Biochemist: A site that mixes greasy and charged side chains poses a chemical problem: a binder has to cover the hydrocarbon while still satisfying the polar groups beside it. Here that site is on the transcription antitermination protein NusB from Williamsoniiplasma, and the starting design is a 64-residue minibinder.

Target: MKRNLNNKIEMLANFFYRALLLKLTPAKMKQEVLDEIQIASEETEIIEDANQIIDHYQEFKTILVGMLATNWKWERIPALIQALLIIGVYAIKMTDASKALVINEIVVLTKTLEPDFEFGFVNAILDKINKI

Starting binder: MSEREKERVRRLVEEYSGAARAELRRQGLTEAEIEREIEAVVRFAQAQPEESQEQTIINILTVN

A model of the two together, with the target as the first chain:
Amino acid sequence: MKRNLNNKIEMLANFFYRALLLKLTPAKMKQEVLDEIQIASEETEIIEDANQIIDHYQEFKTILVGMLATNWKWERIPALIQALLIIGVYAIKMTDASKALVINEIVVLTKTLEPDFEFGFVNAILDKINKI
Amino acid sequence: MSEREKERVRRLVEEYSGAARAELRRQGLTEAEIEREIEAVVRFAQAQPEESQEQTIINILTVN
Repeated sequence: MKRNLNNKIEMLANFFYRALLLKLTPAKMKQEVLDEIQIASEETEIIEDANQIIDHYQEFKTILVGMLATNWKWERIPALIQALLIIGVYAIKMTDASKALVINEIVVLTKTLEPDFEFGFVNAILDKINKI
Repeated sequence: MSEREKERVRRLVEEYSGAARAELRRQGLTEAEIEREIEAVVRFAQAQPEESQEQTIINILTVN
């Protein structure tokens, strides 16, 4: 099943928001993909995206943490924003999606879902991410 | 979204939030931090199509 970029980001956000809110381990995240908790088995493309993000989760988190200004701590970033940032790193580095479009979609979601969060921070962080 | 629909989502989040609240307390979050996270879930669910709101809430807040 083909999904547009916005829809893919939203579906992945549904999954990773829960995962990061509840601090699931990568092993538990993988188990939830297998158990079809939030992603139906016919969503083969989204399942592949989710598994790639889980496999590279620590790498992506390390990249993001390294980009934080001194007044930011990862643990104080809302779980939804953590999820959007991780998904953004994946989309920019490992997919054919346009970096500009990925950043735009994630910033729009940030403004909608976490209106008190500094969306400029999200834009600035993801702008530093380079494609592979 | 009408005020009635916003209140429906808030009631659903409260109904399904017990296990997630307990888990967040076990992780060491303060009550203020827990309320912040639950309010974020309300906003997230309110942004979903009406027919998807309850399942989204269940999916996020149910601890397995």

Structural biologist: Every structure and binding effect we discuss is computed, not measured. Each candidate is compared with the reference, meaning the best design so far.

Biochemist: Explain what Q27R with N59R does to binding.

Structural biologist: The pair is predicted to impair it. Binder Gln27, in helix 1, hydrogen-bonds to the backbone of target Leu22 and rests against Lys23. Binder Asn59, in helix 3, meets target Arg18 and Gln38. The candidate has no reliable pose. Added positive charge near Lys23 could be unwelcome, but neither edit is isolated.

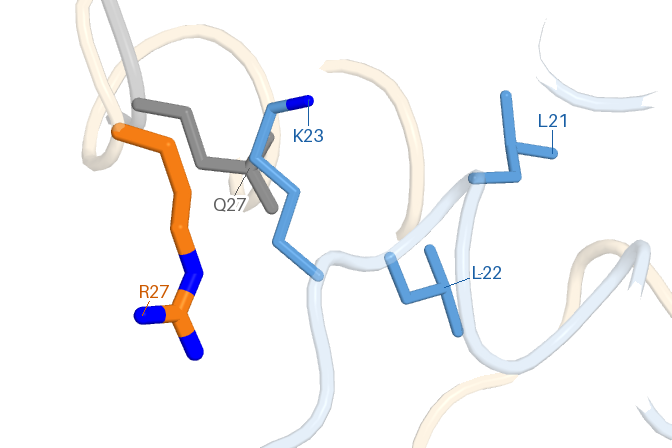
Q27R near target Leu21, Leu22 and Lys23, with the old side chain gray, the new one orange and target residues blue. Throughout, dashed lines are the polar contacts of just the one model drawn; some don't hold up in repeat predictions, and the text doesn't count them.

Biochemist: Should I expect E37L to boost binding?

Structural biologist: No, expect a steep decline. Binder Glu37, in helix 2, lies against target Leu21, so leucine looks a natural partner. Yet the model cannot place this candidate with confidence, suggesting that glutamate supplies more than a greasy stem.

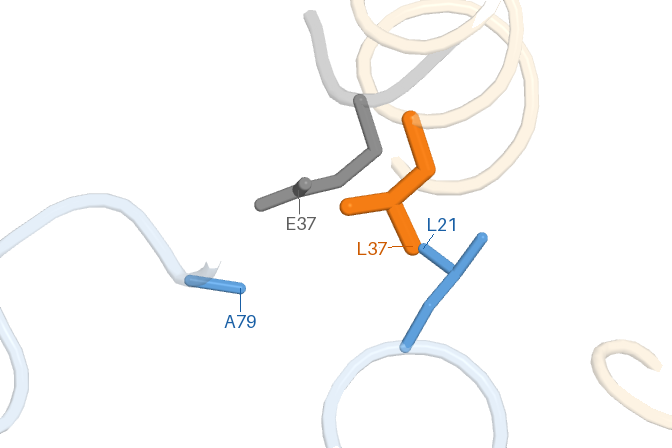
E37L beside target Leu21 and Ala79.

Biochemist: What does I60S do to affinity?

Structural biologist: It sharply reduces predicted affinity. Binder Ile60, in helix 3, leans on target Tyr17 while its backbone hydrogen-bonds to Arg18. Serine leaves the pose uncertain, perhaps because a small polar side chain cannot supply the packing that steadies that bond.

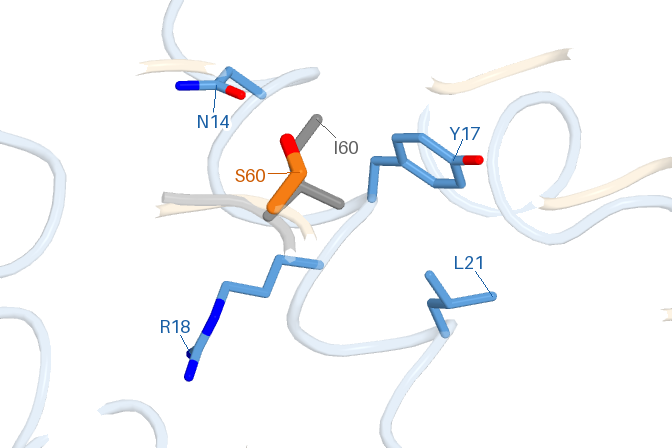
I60S with target Asn14, Tyr17, Arg18 and Leu21.

Biochemist: Would you expect Q27E to destabilise the complex?

Structural biologist: Yes, it is likely destabilised. Glutamate still touches target Lys23 but loses the hydrogen bond to the Leu22 backbone, plausibly because it lacks glutamine's amide donor. Binder Ile60 also loses its bond to target Arg18, and new contacts from binder Glu37 and Val41 do not compensate.

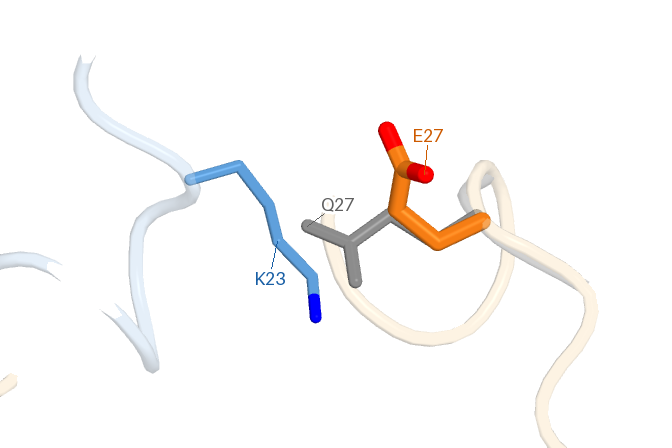
Q27E beside target Lys23, with the old binder laid onto the new pose.

Biochemist: How does L24K affect binding?

Structural biologist: It is predicted to impair it severely. Binder Leu24, in helix 1, only grazes target Leu21, and lysine yields no dependable pose. A charge may be costly beside that hydrophobic patch, or leucine may support the binder's own fold.

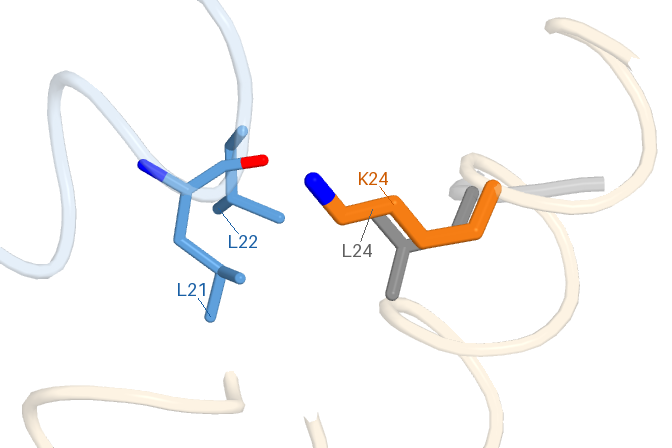
L24K near target Leu21 and Leu22, with the variant laid onto the earlier design's pose.

Biochemist: Is A40G likely to boost binding?

Structural biologist: Yes, a large boost is likely. Binder Ala40, in helix 2, just brushes target Tyr17 and Glu114, whereas Gly40 makes a backbone hydrogen bond to Tyr17. Glycine usually costs helix stability, but removing the methyl group seems to let the tyrosine reach the main chain. This candidate becomes the reference.

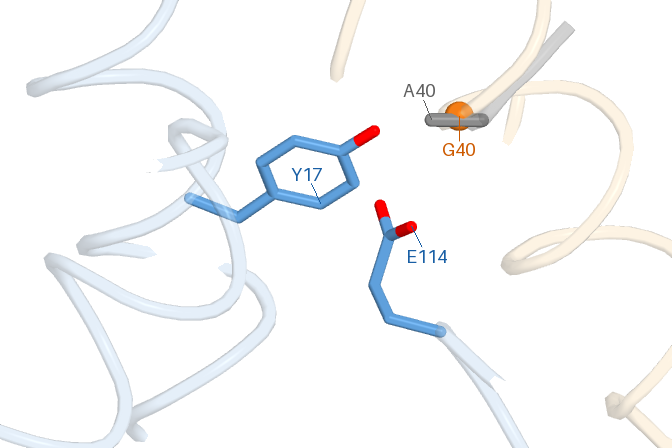
A40G with target Tyr17 and Glu114.

Biochemist: What do A20M and E23L together do to affinity?

Structural biologist: They greatly reduce it in the prediction. In helix 1, binder Ala20 hardly reaches target Leu22 and Glu23 has no lasting contact. Met20 now covers target Leu21 and Leu22, and Leu23 meets Leu22. However, binder Gln27, Gly40 and Ile60 lose their hydrogen bonds to the target, so the added bulk may shift the binder out of register.

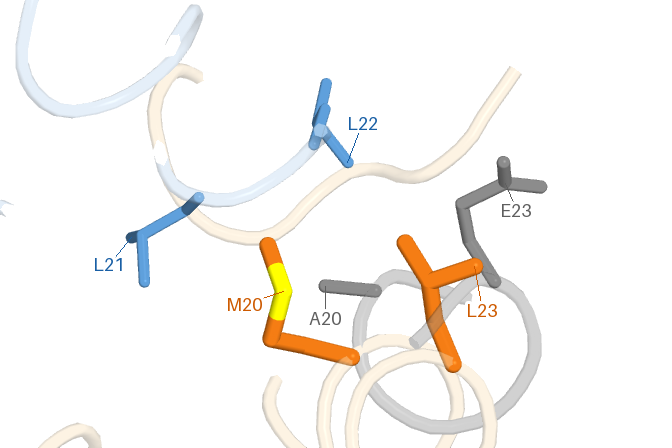
A20M and E23L beside target Leu21 and Leu22.

Biochemist: Would E37L destabilise the complex with Gly40 in place?

Structural biologist: Yes, the model has it strongly destabilised. Leucine keeps the contact with target Leu21, which binder Val41 now touches too. But binder Arg43 loses its hydrogen bond to the target's Leu113 backbone, and binder Phe44 leaves target Asn14. Glutamate may help position the whole helix.

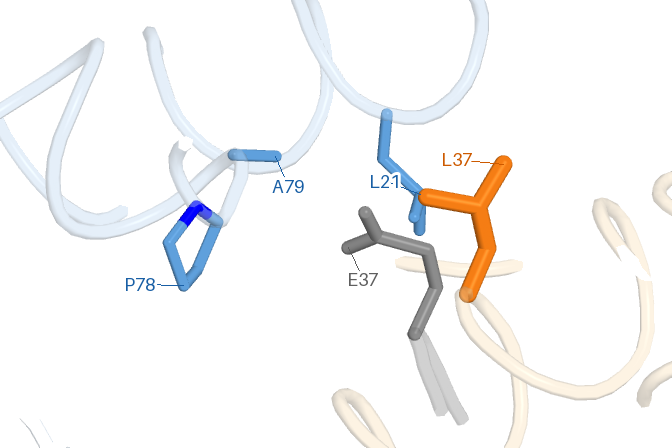
E37L with target Leu21, Pro78 and Ala79.

Biochemist: Explain what N59R with T62S does to binding.

Structural biologist: The pair is predicted to enhance it. Binder Arg59 keeps asparagine's backbone bond to target Arg18 and its contact with Gln38, while its long donor side chain adds hydrogen bonds to Gln38 and the Asn14 backbone. In the binder's tail, Ser62 keeps threonine's backbone bond to target Arg18 and bonds through its hydroxyl too. Credit cannot be divided, and both edits enter the reference.

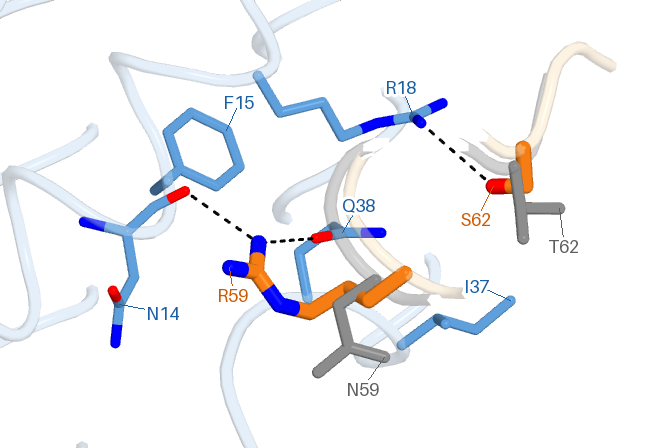
N59R and T62S with target Asn14, Phe15, Arg18, Ile37 and Gln38.

Biochemist: Should I expect V42T with R59N to boost binding?

Structural biologist: No, expect little change. Binder position 42, in helix 2, stays off the target. Asn59 gives up the bonds to target Asn14 and Gln38, while binder Leu24 and Ile60 gain packing on target Leu21 and Arg18, respectively. Arginine therefore looks dispensable, though V42T could mask a loss. The reference keeps Val42 and Arg59.

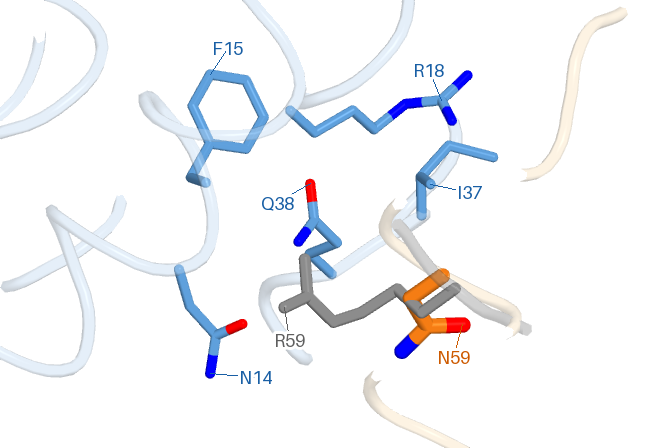
R59N with target Asn14, Phe15, Arg18, Ile37 and Gln38.

Biochemist: What does F44M with L61A do to affinity?

Structural biologist: Predicted affinity falls steeply, and no convincing pose emerges. Binder Phe44, in helix 2, nestles among target Tyr17, Leu80 and Leu113; binder Leu61, in helix 3, skims target Arg18 and Leu21. Flexible methionine may fill the ring's space poorly, and alanine may weaken the binder's core. Either could be responsible.

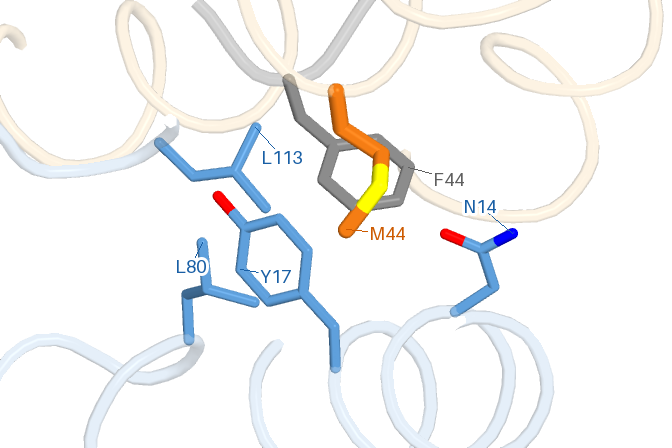
F44M among target Asn14, Tyr17, Leu80 and Leu113.

Biochemist: Would you expect A19G to destabilise the complex?

Structural biologist: Yes, that is the prediction. Neither residue at binder position 19 engages the target, yet Arg59 loses its bonds to target Asn14 and Gln38. Glycine may loosen helix 1 with nothing gained in return, though local contacts do not explain the result.

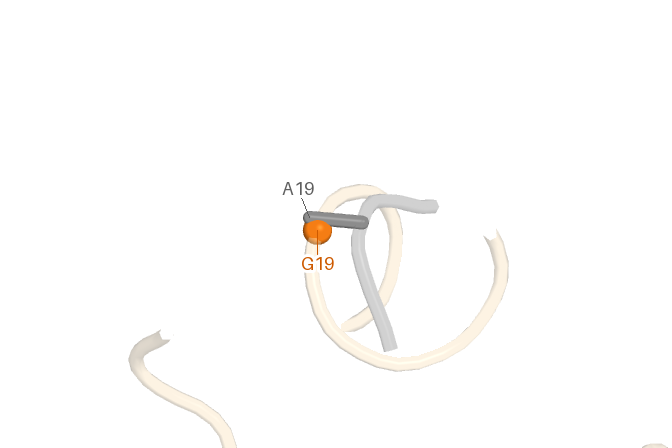
A19G, with no target residue close enough to draw.

Biochemist: How does A22E affect binding?

Structural biologist: It leaves predicted binding about the same. Neither alanine nor glutamate holds a target contact from this part of helix 1, so the charge probably just meets water. The reference keeps Ala22.

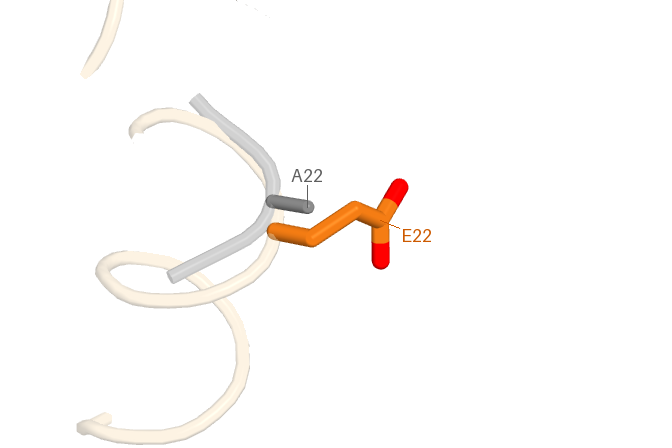
A22E, with no target residue within drawing range.

Biochemist: Is V41H likely to boost binding?

Structural biologist: No, expect a large decline. Binder Val41, in helix 2, hydrogen-bonds to target Tyr17 through its backbone. Histidine could in principle do the same, but the pose becomes unreliable. Its larger, polar ring probably does not fit here.

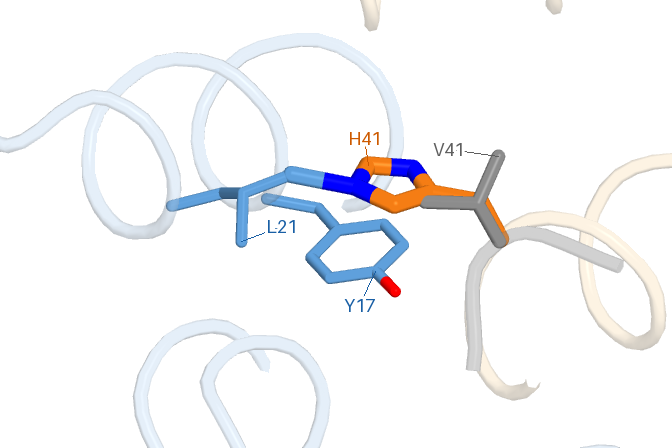
V41H beside target Tyr17 and Leu21.

Biochemist: What does E5Q do to affinity?

Structural biologist: It leaves computed affinity essentially alone. Binder position 5, early in helix 1, has no persistent target contact with or without its charge. Glu5 stays.

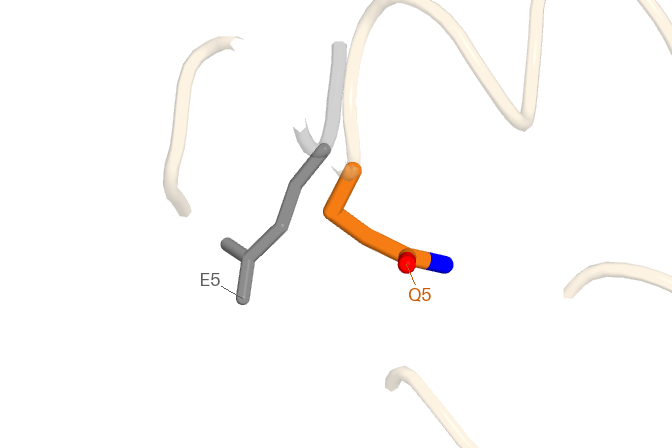
E5Q, with no target residue near enough to show.

Biochemist: Would S17Q destabilise the complex?

Structural biologist: No, the complex is likely stabilised. Binder position 17 stays clear of the target, so the effect seems indirect, perhaps through glutamine's greater preference for helices. Binder Leu24 settles against target Leu21, binder Arg59 trades packing on target Asn14 for a bond to its side chain, and binder Ile60 moves from target Tyr17 to Arg18. This becomes the reference.

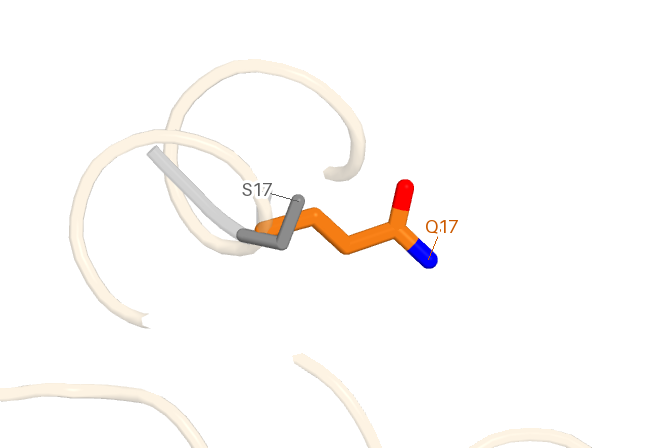
S17Q, with no target residue close enough to draw.

Biochemist: Explain what V41I does to binding.

Structural biologist: It is predicted to impair it greatly. Isoleucine keeps valine's backbone bond and packing with target Tyr17, and also reaches Leu21, while binder Arg59 loses its bond to target Asn14. Those changes hardly explain so large a drop, but alongside histidine they suggest there is no room beyond valine.

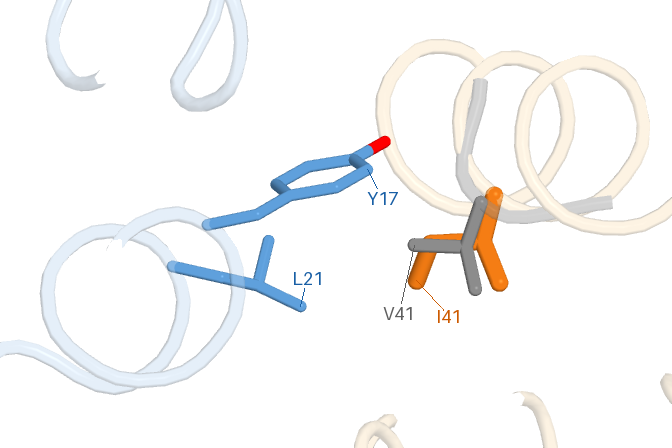
V41I beside target Tyr17 and Leu21.

Biochemist: Should I expect E37Y with F44Y to boost binding?

Structural biologist: No, expect a severe decline. Binder Glu37 now lies against target Leu21, Pro78 and Ala79 and hydrogen-bonds to the Ala79 backbone, while binder Phe44 is enclosed by target Ala13, Asn14, Tyr17, Leu80 and Leu113. The tyrosines give no trustworthy pose. Losing the carboxylate or burying a hydroxyl could each be costly.

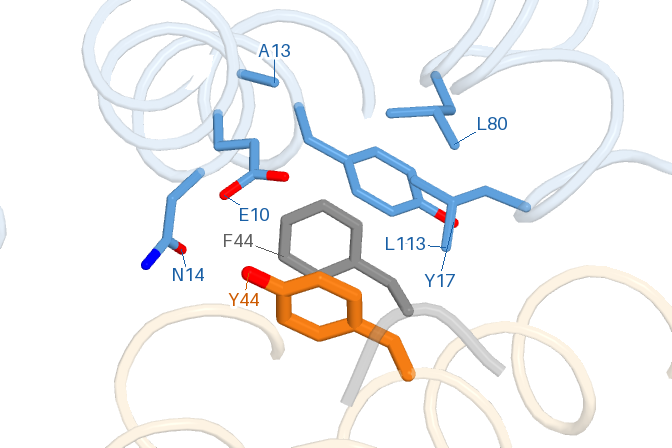
F44Y among target Glu10, Ala13, Asn14, Tyr17, Leu80 and Leu113, with the variant laid onto the earlier design's pose.

Biochemist: What does L29M with I60E do to affinity?

Structural biologist: It reduces predicted affinity sharply. Binder Leu29, in a loop, scarcely meets target Lys23, while binder Ile60 rests on target Arg18 and bonds to it through the backbone. Glutamate might seem suited to arginine, but the model finds no secure pose. As with serine, lost hydrophobic packing is a plausible cause, though L29M may contribute.

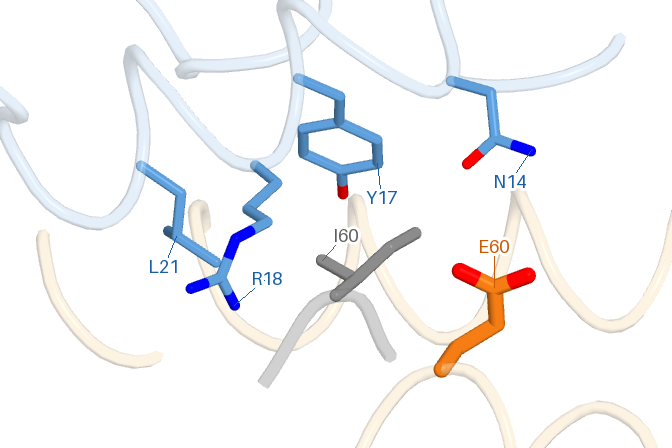
I60E near target Asn14, Tyr17, Arg18 and Leu21, with the variant laid onto the earlier design's pose.

Biochemist: Which design comes out best overall?

Structural biologist: The one carrying S17Q, A40G, N59R and T62S. It is predicted to bind far better than the start, and its interface is modelled with confidence.

Final binder: MSEREKERVRRLVEEYQGAARAELRRQGLTEAEIEREIEGVVRFAQAQPEESQEQTIIRILSVN

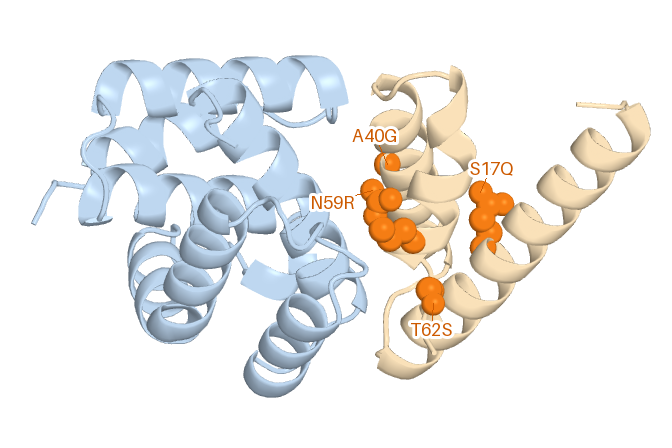
The whole final complex, with the target pale blue, the binder pale orange and side chains that differ from the start as orange spheres.

Biochemist: So what does this target want from a binder?

Structural biologist: The predictions favor close backbone approach to the target's Tyr17 and Arg18. For Tyr17, that means glycine at binder position 40 and compact valine at 41. For Arg18, it means the backbones of binder residues 59, 60 and 62, with hydrophobic isoleucine at 60. Arg59 with Ser62 is favored, although asparagine at 59 appears tolerable.

Around these, the models favor binder Phe44 in the hollow by target Leu80 and Leu113, Leu24 against target Leu21, the Gln27 amide at the target's Leu22 backbone, and the Glu37 carboxylate at the target's Ala79 backbone. Binder Arg43 forms a salt bridge with target Glu114, though no edit tests it, and the case for Phe44 rests on paired edits. Away from the interface, glutamine is favored at binder position 17 and alanine over glycine at 19.

The predictions argue against charge at binder positions 24 and 27, leucine at 37, extra bulk at 41 and polar side chains at 60. Added hydrophobic contact is a poor trade here when it comes at the expense of the hydrogen bonds that appear to hold the binder in register.